A lone tryptophan, on a helix just ahead of a three-glycine loop, marked the site studied on the target, a DUF3263 domain-containing protein from Rhodococcus. The binder was a 121-residue nanobody, numbered sequentially rather than by an antibody scheme.

Target sequence: MDSYDQALLDFALQWSAYGGGDYCIFTEFGIPPVTFYERVLGMVEKRFASGLDLPTKQHLQDHCLAKLSILQISMPTA

Starting binder: QVQLVESGGGLVQAGGSLRLSCAASGFTISSSLLAWYRQAPGKEREWVAAIQSDKSLTRYADSVKGRFTISRDNAKNTVYLQMNSLKPEDTAVYYCNVQIPITEPDMIWYWGQGTQVTVSA

Predicted starting complex, target first:
Amino acid sequence: MDSYDQALLDFALQWSAYGGGDYCIFTEFGIPPVTFYERVLGMVEKRFASGLDLPTKQHLQDHCLAKLSILQISMPTA
Amino acid sequence: QVQLVESGGGLVQAGGSLRLSCAASGFTISSSLLAWYRQAPGKEREWVAAIQSDKSLTRYADSVKGRFTISRDNAKNTVYLQMNSLKPEDTAVYYCNVQIPITEPDMIWYWGQGTQVTVSA
């Protein structure tokens, strides 16, 4: 896991208890929130050596899935 | 009612150019984070470009950097994607995405219906 990916993970951990910090993500990381949460979810689901215990991994997975569900409320419809 | 309508897609030869538009109605884009995503058949949706509400911060995926330019026209309530030096790999349905701050702490994202871009060799 490179330093950029570790920073994404650390930010998600830091802000998940406060609603996620979504307004800051683009400024901090140069990617939109949808892409941010997709990458964090991918890292949590893969076997990267992150040092996170299972409850923390499950918390992050749940957080990312909840955000991605909200971010897709307005999917294209007629 | 919030609506996003993409246009400007079509068939173009490699090396060609297209300009995509995304016209917004039911809200004003001036305070929104604006993004373009694309999805090719059988692939995951991929971020392409984004522009912050104050027009000073733009970012691009590495695969399009230097070839694509995102912009906005707040007076026309429209976001654009100028695509130059197109490659067959750019073939996809392109979606615009607009973030509208409604309430704290959550944002609501809006997606358009998509416009097809096909780049032939």
């Amino acid at each position: 896991m490179d330093s950029y990916d570790q920073a994404l993970l650390d930010f998600a951990l830091q802000w998940s208890a406060y609603g996620g910090g979504d307004y800051c993500i683009f400024t901090e990381f140069g990617i939109p929130p949808v892409t941010f949460y997709e990458r964090v979810l991918g890292m949590v689901e893969k076997r990267f050596a992150s040092g996170l215990d299972l409850p923390t991994k499950q918390h992050l997975q749940d957080h990312c899935l909840a955000k991605l569900s909200i971010l897709q409320i307005s999917m294209p419809t007629a | 009612q919030v609506q996003l309508v993409e246009s400007g897609g079509g068939l173009v030869q490699a090396g060609g150019s297209l300009r995509l538009s995304c016209a917004a109605s039911g809200f004003t884009i001036s305070s929104s984070l604006l993004a373009w995503y694309r999805q090719a058949p059988g692939k995951e949706r991929e971020w392409v470009a984004a522009i912050q509400s104050d027009k000073s911060l733009t970012r691009y995926a590495d695969s399009v950097k230097g070839r694509f330019t995102i912009s906005r026209d707040n007076a026309k309530n429209t976001v654009y994607l100028q695509m130059n030096s197109l490659k067959p790999e750019d073939t996809a349905v392109y979606y615009c995405n607009v973030q509208i701050p409604i309430t704290e702490p959550d944002m609501i994202w809006y997606w358009g219906q998509g416009t097809q871009v096909t780049v032939s060799a």

All structures and outcomes were computed, and none was confirmed by experiment. Each mutant was compared with the template, the best design up to that point.

Leu57Gly/Arg59His/Thr103Ser altered CDR2 and CDR3 of the starting binder, which had no reliable placement on the target. Once these replacements were introduced, predicted binding weakened. The mutant could not be placed either, so no contacts explained the loss.

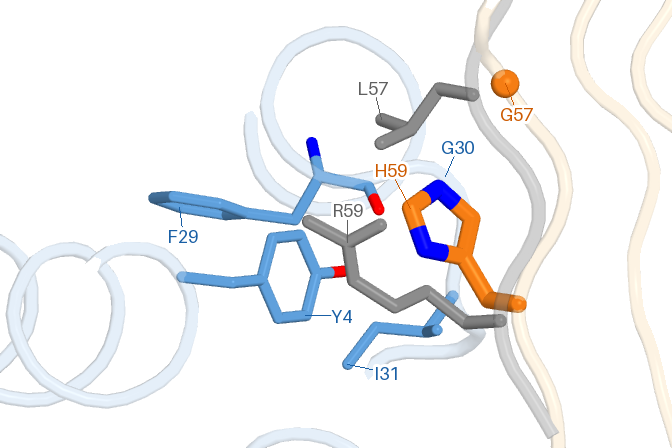
Arg59His and Leu57Gly near target Tyr4, Phe29, Gly30 and Ile31, with the old binder laid onto the new pose (old side chains gray, new orange, target blue). Only one of the repeated predictions is pictured each time, with dashes for its possible hydrogen bonds; the text follows the consensus of the predictions, so the two can differ.

Gln99Tyr/Pro105His/Tyr110Phe changed three CDR3 residues, likewise without defined contacts. This variant was predicted to bind far better and became the template. Tyr99 lay against target Pro32, Pro33 and Val34 and hydrogen-bonded to the Val34 backbone. His105 met target Trp15 and paired backbones with Asp22, while Phe110 touched target Ile73. Rings resting on nonpolar surfaces probably helped, although no single replacement could be credited.

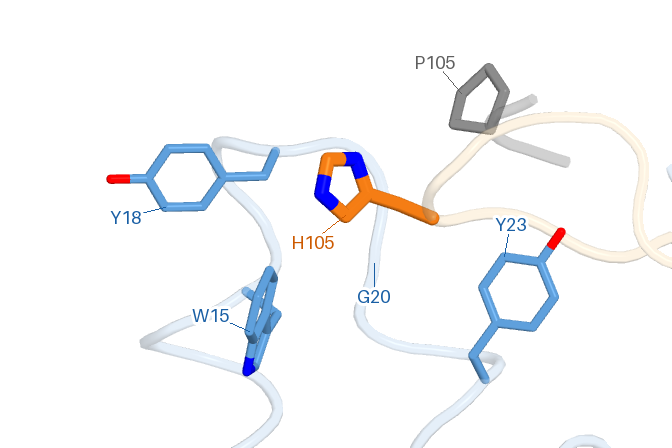
Pro105His with target Trp15, Tyr18, Gly20 and Tyr23.

Ile51Arg/Tyr99Ile replaced a CDR2 residue that grazed target Phe26 and the tyrosine covering the target's proline pair. Binding was expected to be far worse, and the pose became uncertain. Isoleucine may have been unable to cover the same surface as the ring.

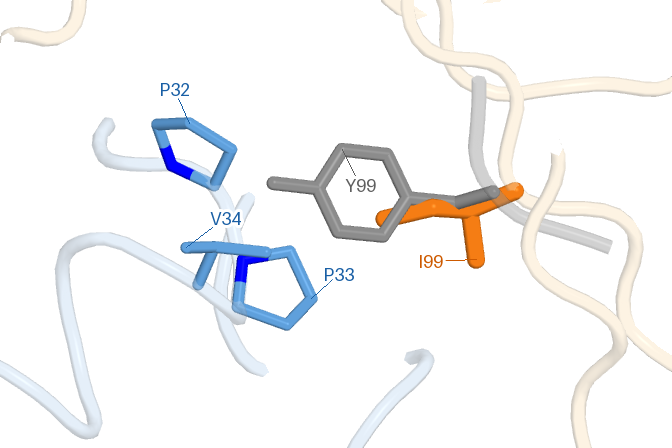
Tyr99Ile with target Pro32, Pro33 and Val34.

Leu57His/Met107Leu/Phe110Leu changed the leucine on target Phe26, the CDR3 methionine on target Asp22 and Tyr23, and the phenylalanine on target Ile73. The prediction marked this mutant as a much poorer binder. It had no dependable placement, perhaps because three packing sites were disturbed together.

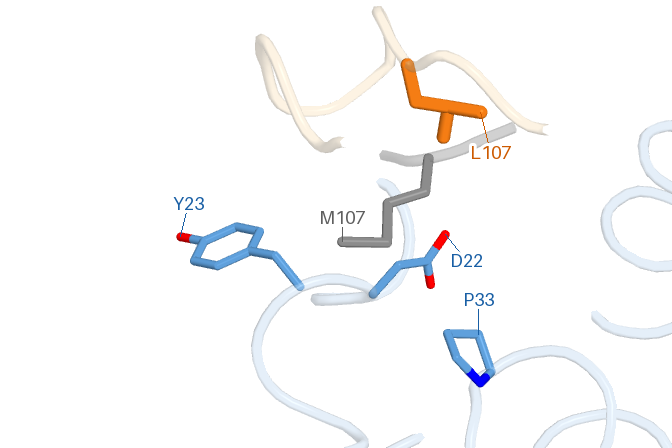
Met107Leu with target Asp22, Tyr23 and Pro33.

Leu57Met/Phe110Arg again altered the partners of target Phe26 and Ile73. With both introduced, modelled binding became weaker. Met57 touched target Phe26 and Thr27, but Arg110 found no stable partner. The framework gained contacts with target Met75 and Pro76, while His105 lost its bond to target Asp22 and Asp106 its salt bridge to target Lys67, suggesting that the binder had shifted at CDR3's expense.

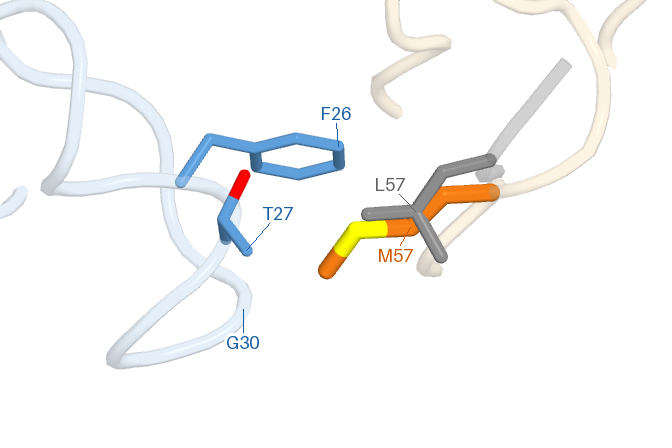
Leu57Met with target Phe26, Thr27 and Gly30.

Leu33Tyr/His105Tyr/Asp106Lys replaced a CDR1 leucine on target Phe26 and Pro33, the histidine on target Trp15, and an aspartate lying near target Gly19, Asp22 and Lys67. The variant was predicted to bind far worse and lacked a clear pose. Crowding by the tyrosines or repulsion from target Lys67 could have been responsible.

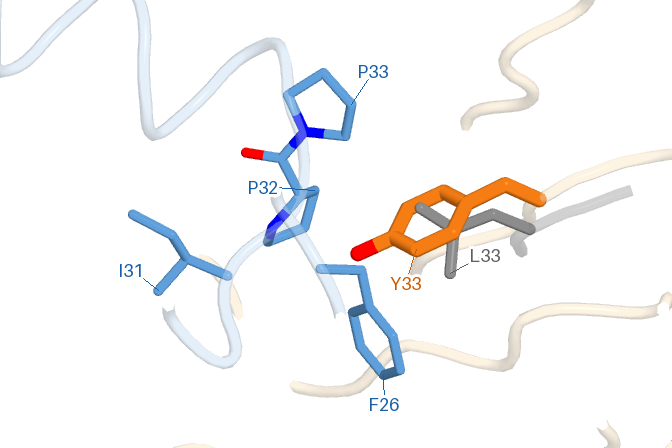
Leu33Tyr with target Phe26, Ile31, Pro32 and Pro33.

Leu57Glu/Tyr99Lys put charges where the binder had touched target Phe26 and the Pro32 to Val34 stretch. Much weaker binding was expected, and no reliable pose emerged. These nonpolar surfaces probably offered little to repay stripping water from a charged group.

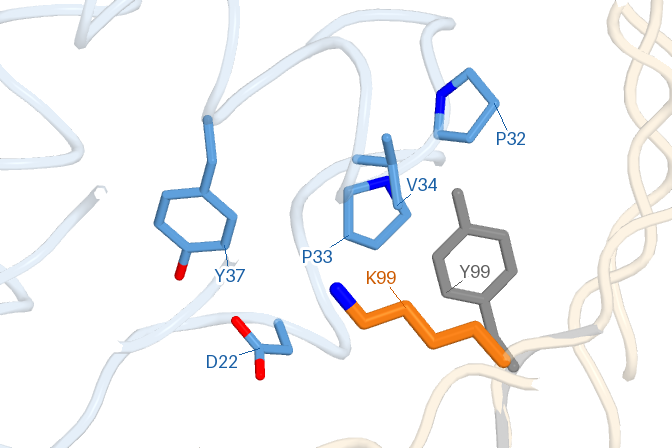
Tyr99Lys, laid onto the template's pose, with target Asp22, Pro32, Pro33, Val34 and Tyr37.

Arg59Glu/Tyr99Leu/Asp106Asn changed the CDR2 arginine on target Phe26 and Gly30, the tyrosine on the proline pair, and the aspartate paired with target Lys67. Together they made predicted binding far worse and left the placement unresolved. Hydrophobicity alone may not have sufficed at binder position 99, though the two charge changes confounded that reading.

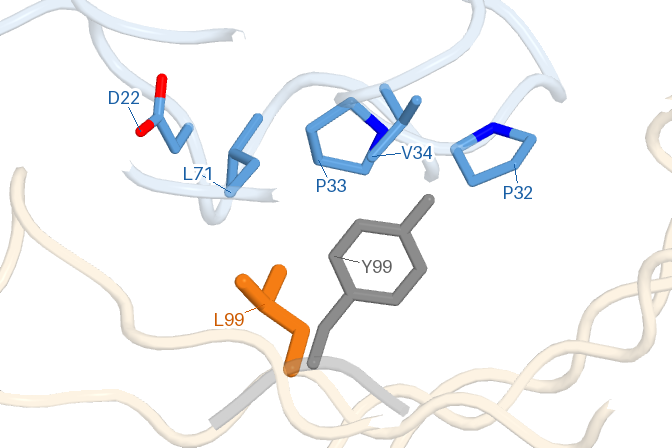
Tyr99Leu with target Asp22, Pro32, Pro33, Val34 and Leu71.

Gln52Glu/Glu104Lys altered a CDR2 glutamine against target Phe26 and a CDR3 glutamate that only brushed target Tyr23. Once they were introduced, modelled binding was neither tighter nor weaker, and the template was kept. Both contacts persisted, probably because glutamate retained glutamine's shape and binder position 104 was peripheral.

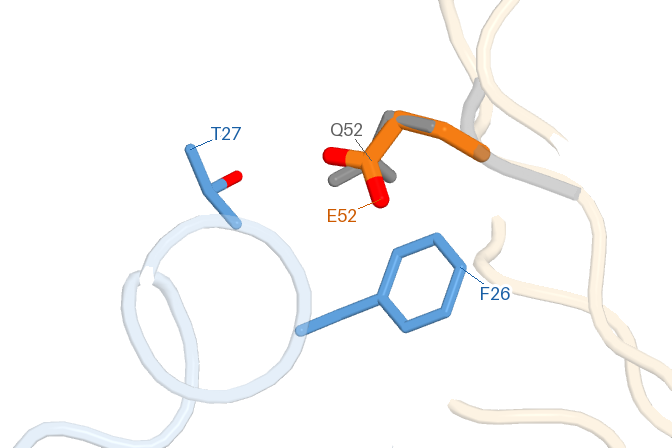
Gln52Glu with target Phe26 and Thr27.

Lys55Gly/Ile102Phe replaced a CDR2 lysine without lasting target contact and a CDR3 isoleucine that grazed target Tyr23. The variant was predicted to bind better and became the template. Gly55 remained unengaged, whereas the backbones of Phe102 and Asp106 gained hydrogen bonds to target Tyr23. Further bonds joined Gln52 to target Thr27 and Asp106 to the backbone of target Gly20. The gain seemed to reflect better-seated loops more than packing by the new ring.

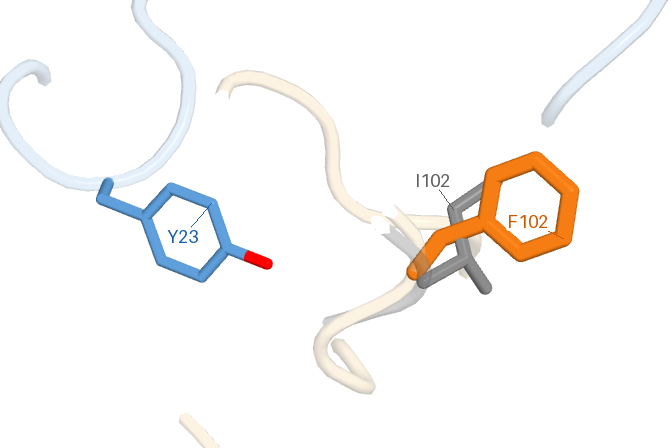
Ile102Phe with target Tyr23.

Asp106Gly/Ile108Leu changed the aspartate bonded to target Gly20, Tyr23 and Lys67, plus a CDR3 residue with no consistent partner. Binding was expected to be far worse. Neither new residue engaged the target, Thr103 lost its backbone bond to target Tyr23, and His105 left target Trp15 and Tyr18. Glycine may have both removed an anchor and loosened the loop.

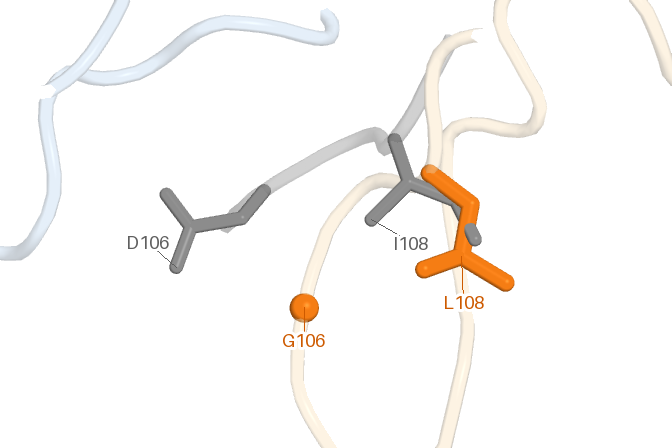
Asp106Gly and Ile108Leu, with the old binder laid onto the new pose and no target residue near enough to draw.

Tyr99Glu/Phe110Tyr replaced the rings on the target's Pro32 to Val34 stretch and Ile73. The prediction marked the pair as strongly detrimental to binding. Glu99 retained only target Pro33, and Tyr110 moved to target Ser74. Binder Leu33, Ala35 and Tyr37 lost contacts with target Pro33, Pro32 and the Thr35 backbone, respectively, suggesting that the surrounding patch had loosened.

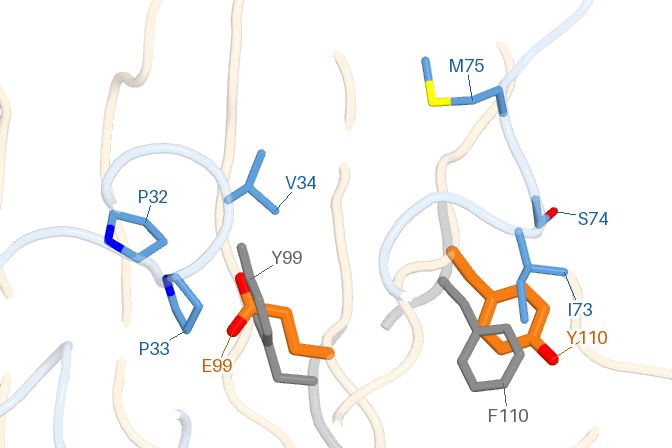
Tyr99Glu and Phe110Tyr with target Pro32 to Val34 and Ile73 to Met75.

Leu33Ile/Gln52Ala/Pro101Phe changed the leucine spanning target Phe26 and the proline pair, the glutamine bonded to target Thr27, and a CDR3 proline on target Tyr23. With these in place, computed binding became far weaker. Ile33 and Ala52 touched only target Phe26, while Phe101 reached target Asp22 and Tyr23. Binder Glu104 gained backbone bonds to those two residues as Phe102, Thr103 and His105 lost such bonds, consistent with CDR3 slipping out of register.

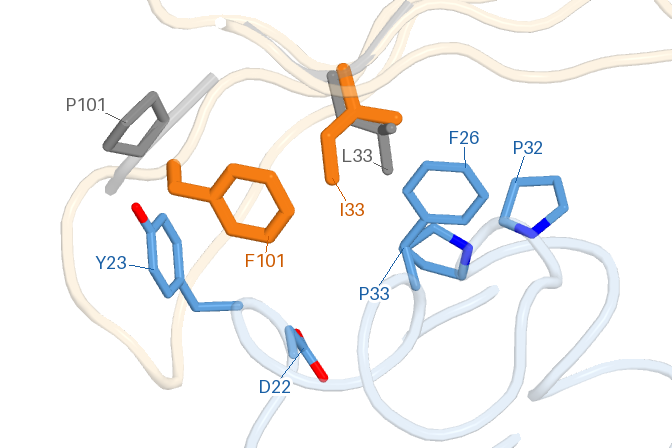
Leu33Ile and Pro101Phe with target Asp22, Tyr23, Phe26, Pro32 and Pro33.

Ile51Val/Tyr99Arg shortened a residue at the fringe of target Phe26 and replaced the tyrosine on the proline pair. The variant was predicted to bind far worse and could not be placed reliably. Arginine was the likelier cause, since the other replacement was conservative and peripheral.

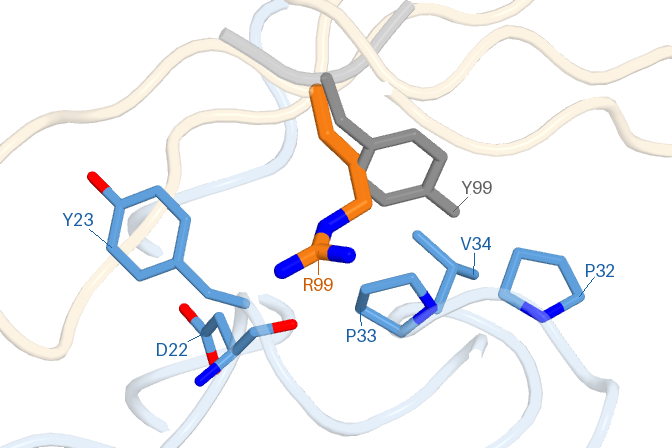
Tyr99Arg, laid onto the template's pose, with target Asp22, Tyr23 and Pro32 to Val34.

Phe102Ile/His105Ser reverted a residue bonded to target Tyr23 and replaced the histidine resting on target Trp15 and Tyr18. Weaker binding was expected. Ser105 hydrogen-bonded to the backbones of target Tyr18 and Asp22 but lacked the ring packing, and Ile102 only skimmed target Tyr23. Asp106 also lost its bonds to target Gly20 and Tyr23, so either replacement may have unsettled the loop.

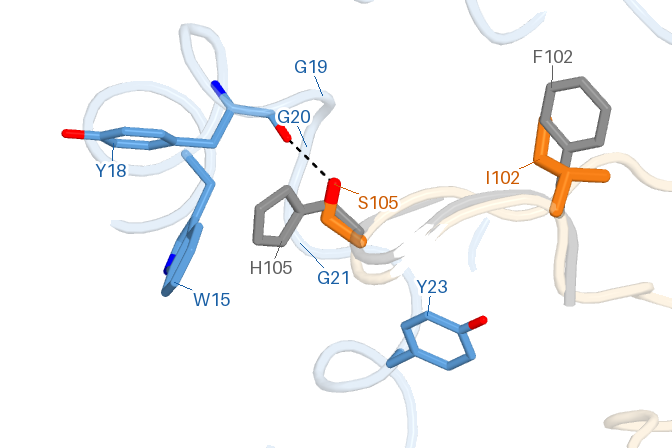
His105Ser and Phe102Ile with target Trp15, Tyr18, Gly19 to Gly21 and Tyr23.

Arg59Tyr/Tyr99Gln replaced the arginine on target Phe26 and Gly30 and returned the tyrosine on the proline pair to glutamine. This made predicted binding far worse, with no trustworthy pose. The result fitted a need for a ring at binder position 99, though Tyr59 may have contributed.

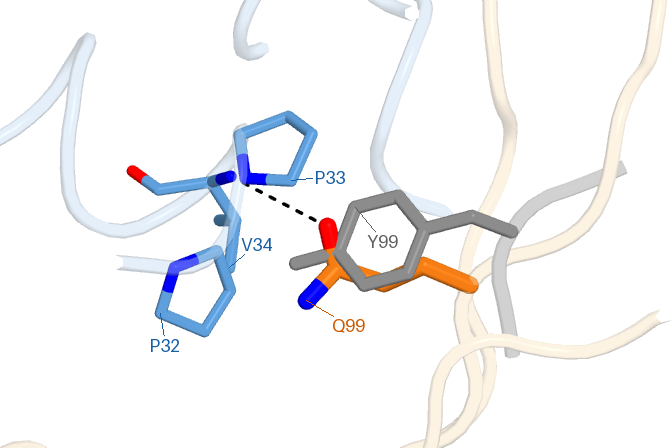
Tyr99Gln with target Pro32, Pro33 and Val34.

Thr58Ile/Asp106Ser changed a CDR2 threonine that scarcely reached target Phe26 and the aspartate that paired with target Lys67 but lay near target Asp22. Once they were introduced, predicted binding tightened, and both were kept. Ile58 had no steady partner. Ser106 hydrogen-bonded to target Lys67 and the Gly19 backbone and retained the backbone bond to target Tyr23. Serine probably preserved the anchoring while relieving repulsion from target Asp22, although it was not tested alone.

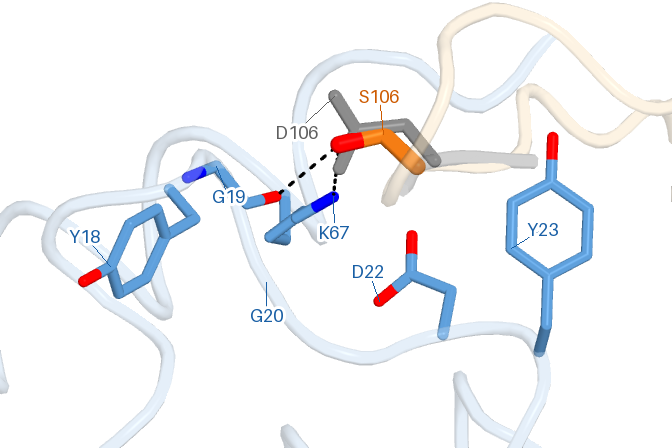
Asp106Ser with target Tyr18, Gly19, Gly20, Asp22, Tyr23 and Lys67.

The best design overall carried Lys55Gly/Thr58Ile/Gln99Tyr/Ile102Phe/Pro105His/Asp106Ser/Tyr110Phe. It had a confidently modelled interface and was predicted to bind far better than the start.

Final binder: QVQLVESGGGLVQAGGSLRLSCAASGFTISSSLLAWYRQAPGKEREWVAAIQSDGSLIRYADSVKGRFTISRDNAKNTVYLQMNSLKPEDTAVYYCNVYIPFTEHSMIWFWGQGTQVTVSA

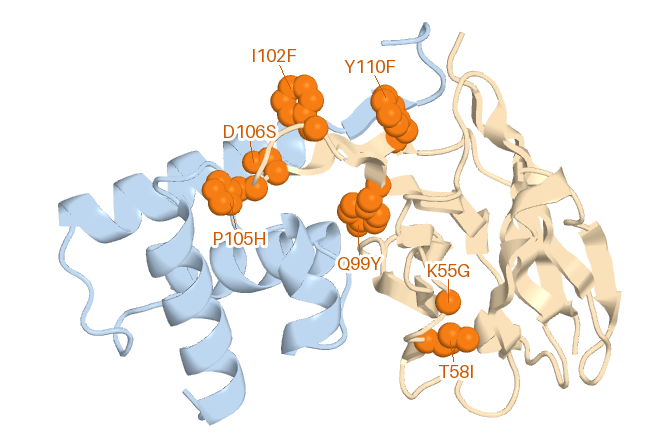
The final complex, with the target pale blue, the binder pale orange and side chains differing from the start as orange spheres.

The predictions favored a binder that covered the target's nonpolar Phe26 and Pro32 to Val34 surface. Binder Tyr99 appeared central: every mutant that removed it fared far worse, although each carried other replacements and no other ring was tried. Binder Leu33, Ala35 and framework Tyr37, Trp47 and Trp111 completed that cover, while Gln52, Leu57 and Arg59 surrounded target Phe26 and framework Arg45 paired with target Glu38.

Around the target's glycine loop, the favored designs kept CDR3 backbone bonds to target Asp22 and Tyr23, flanked by binder Pro101 and Met107. They placed histidine at binder position 105 against target Trp15 and Tyr18, and a small hydrogen-bonding residue at 106, with serine in the best design. Charge changes at binder positions 52 and 104 were tolerated together. The predictions disfavored mutants with a nonaromatic residue at 99, with glycine, lysine or asparagine at 106, or with replacements of binder Leu33, Pro101 or Phe110, though all of these were seen only in combination.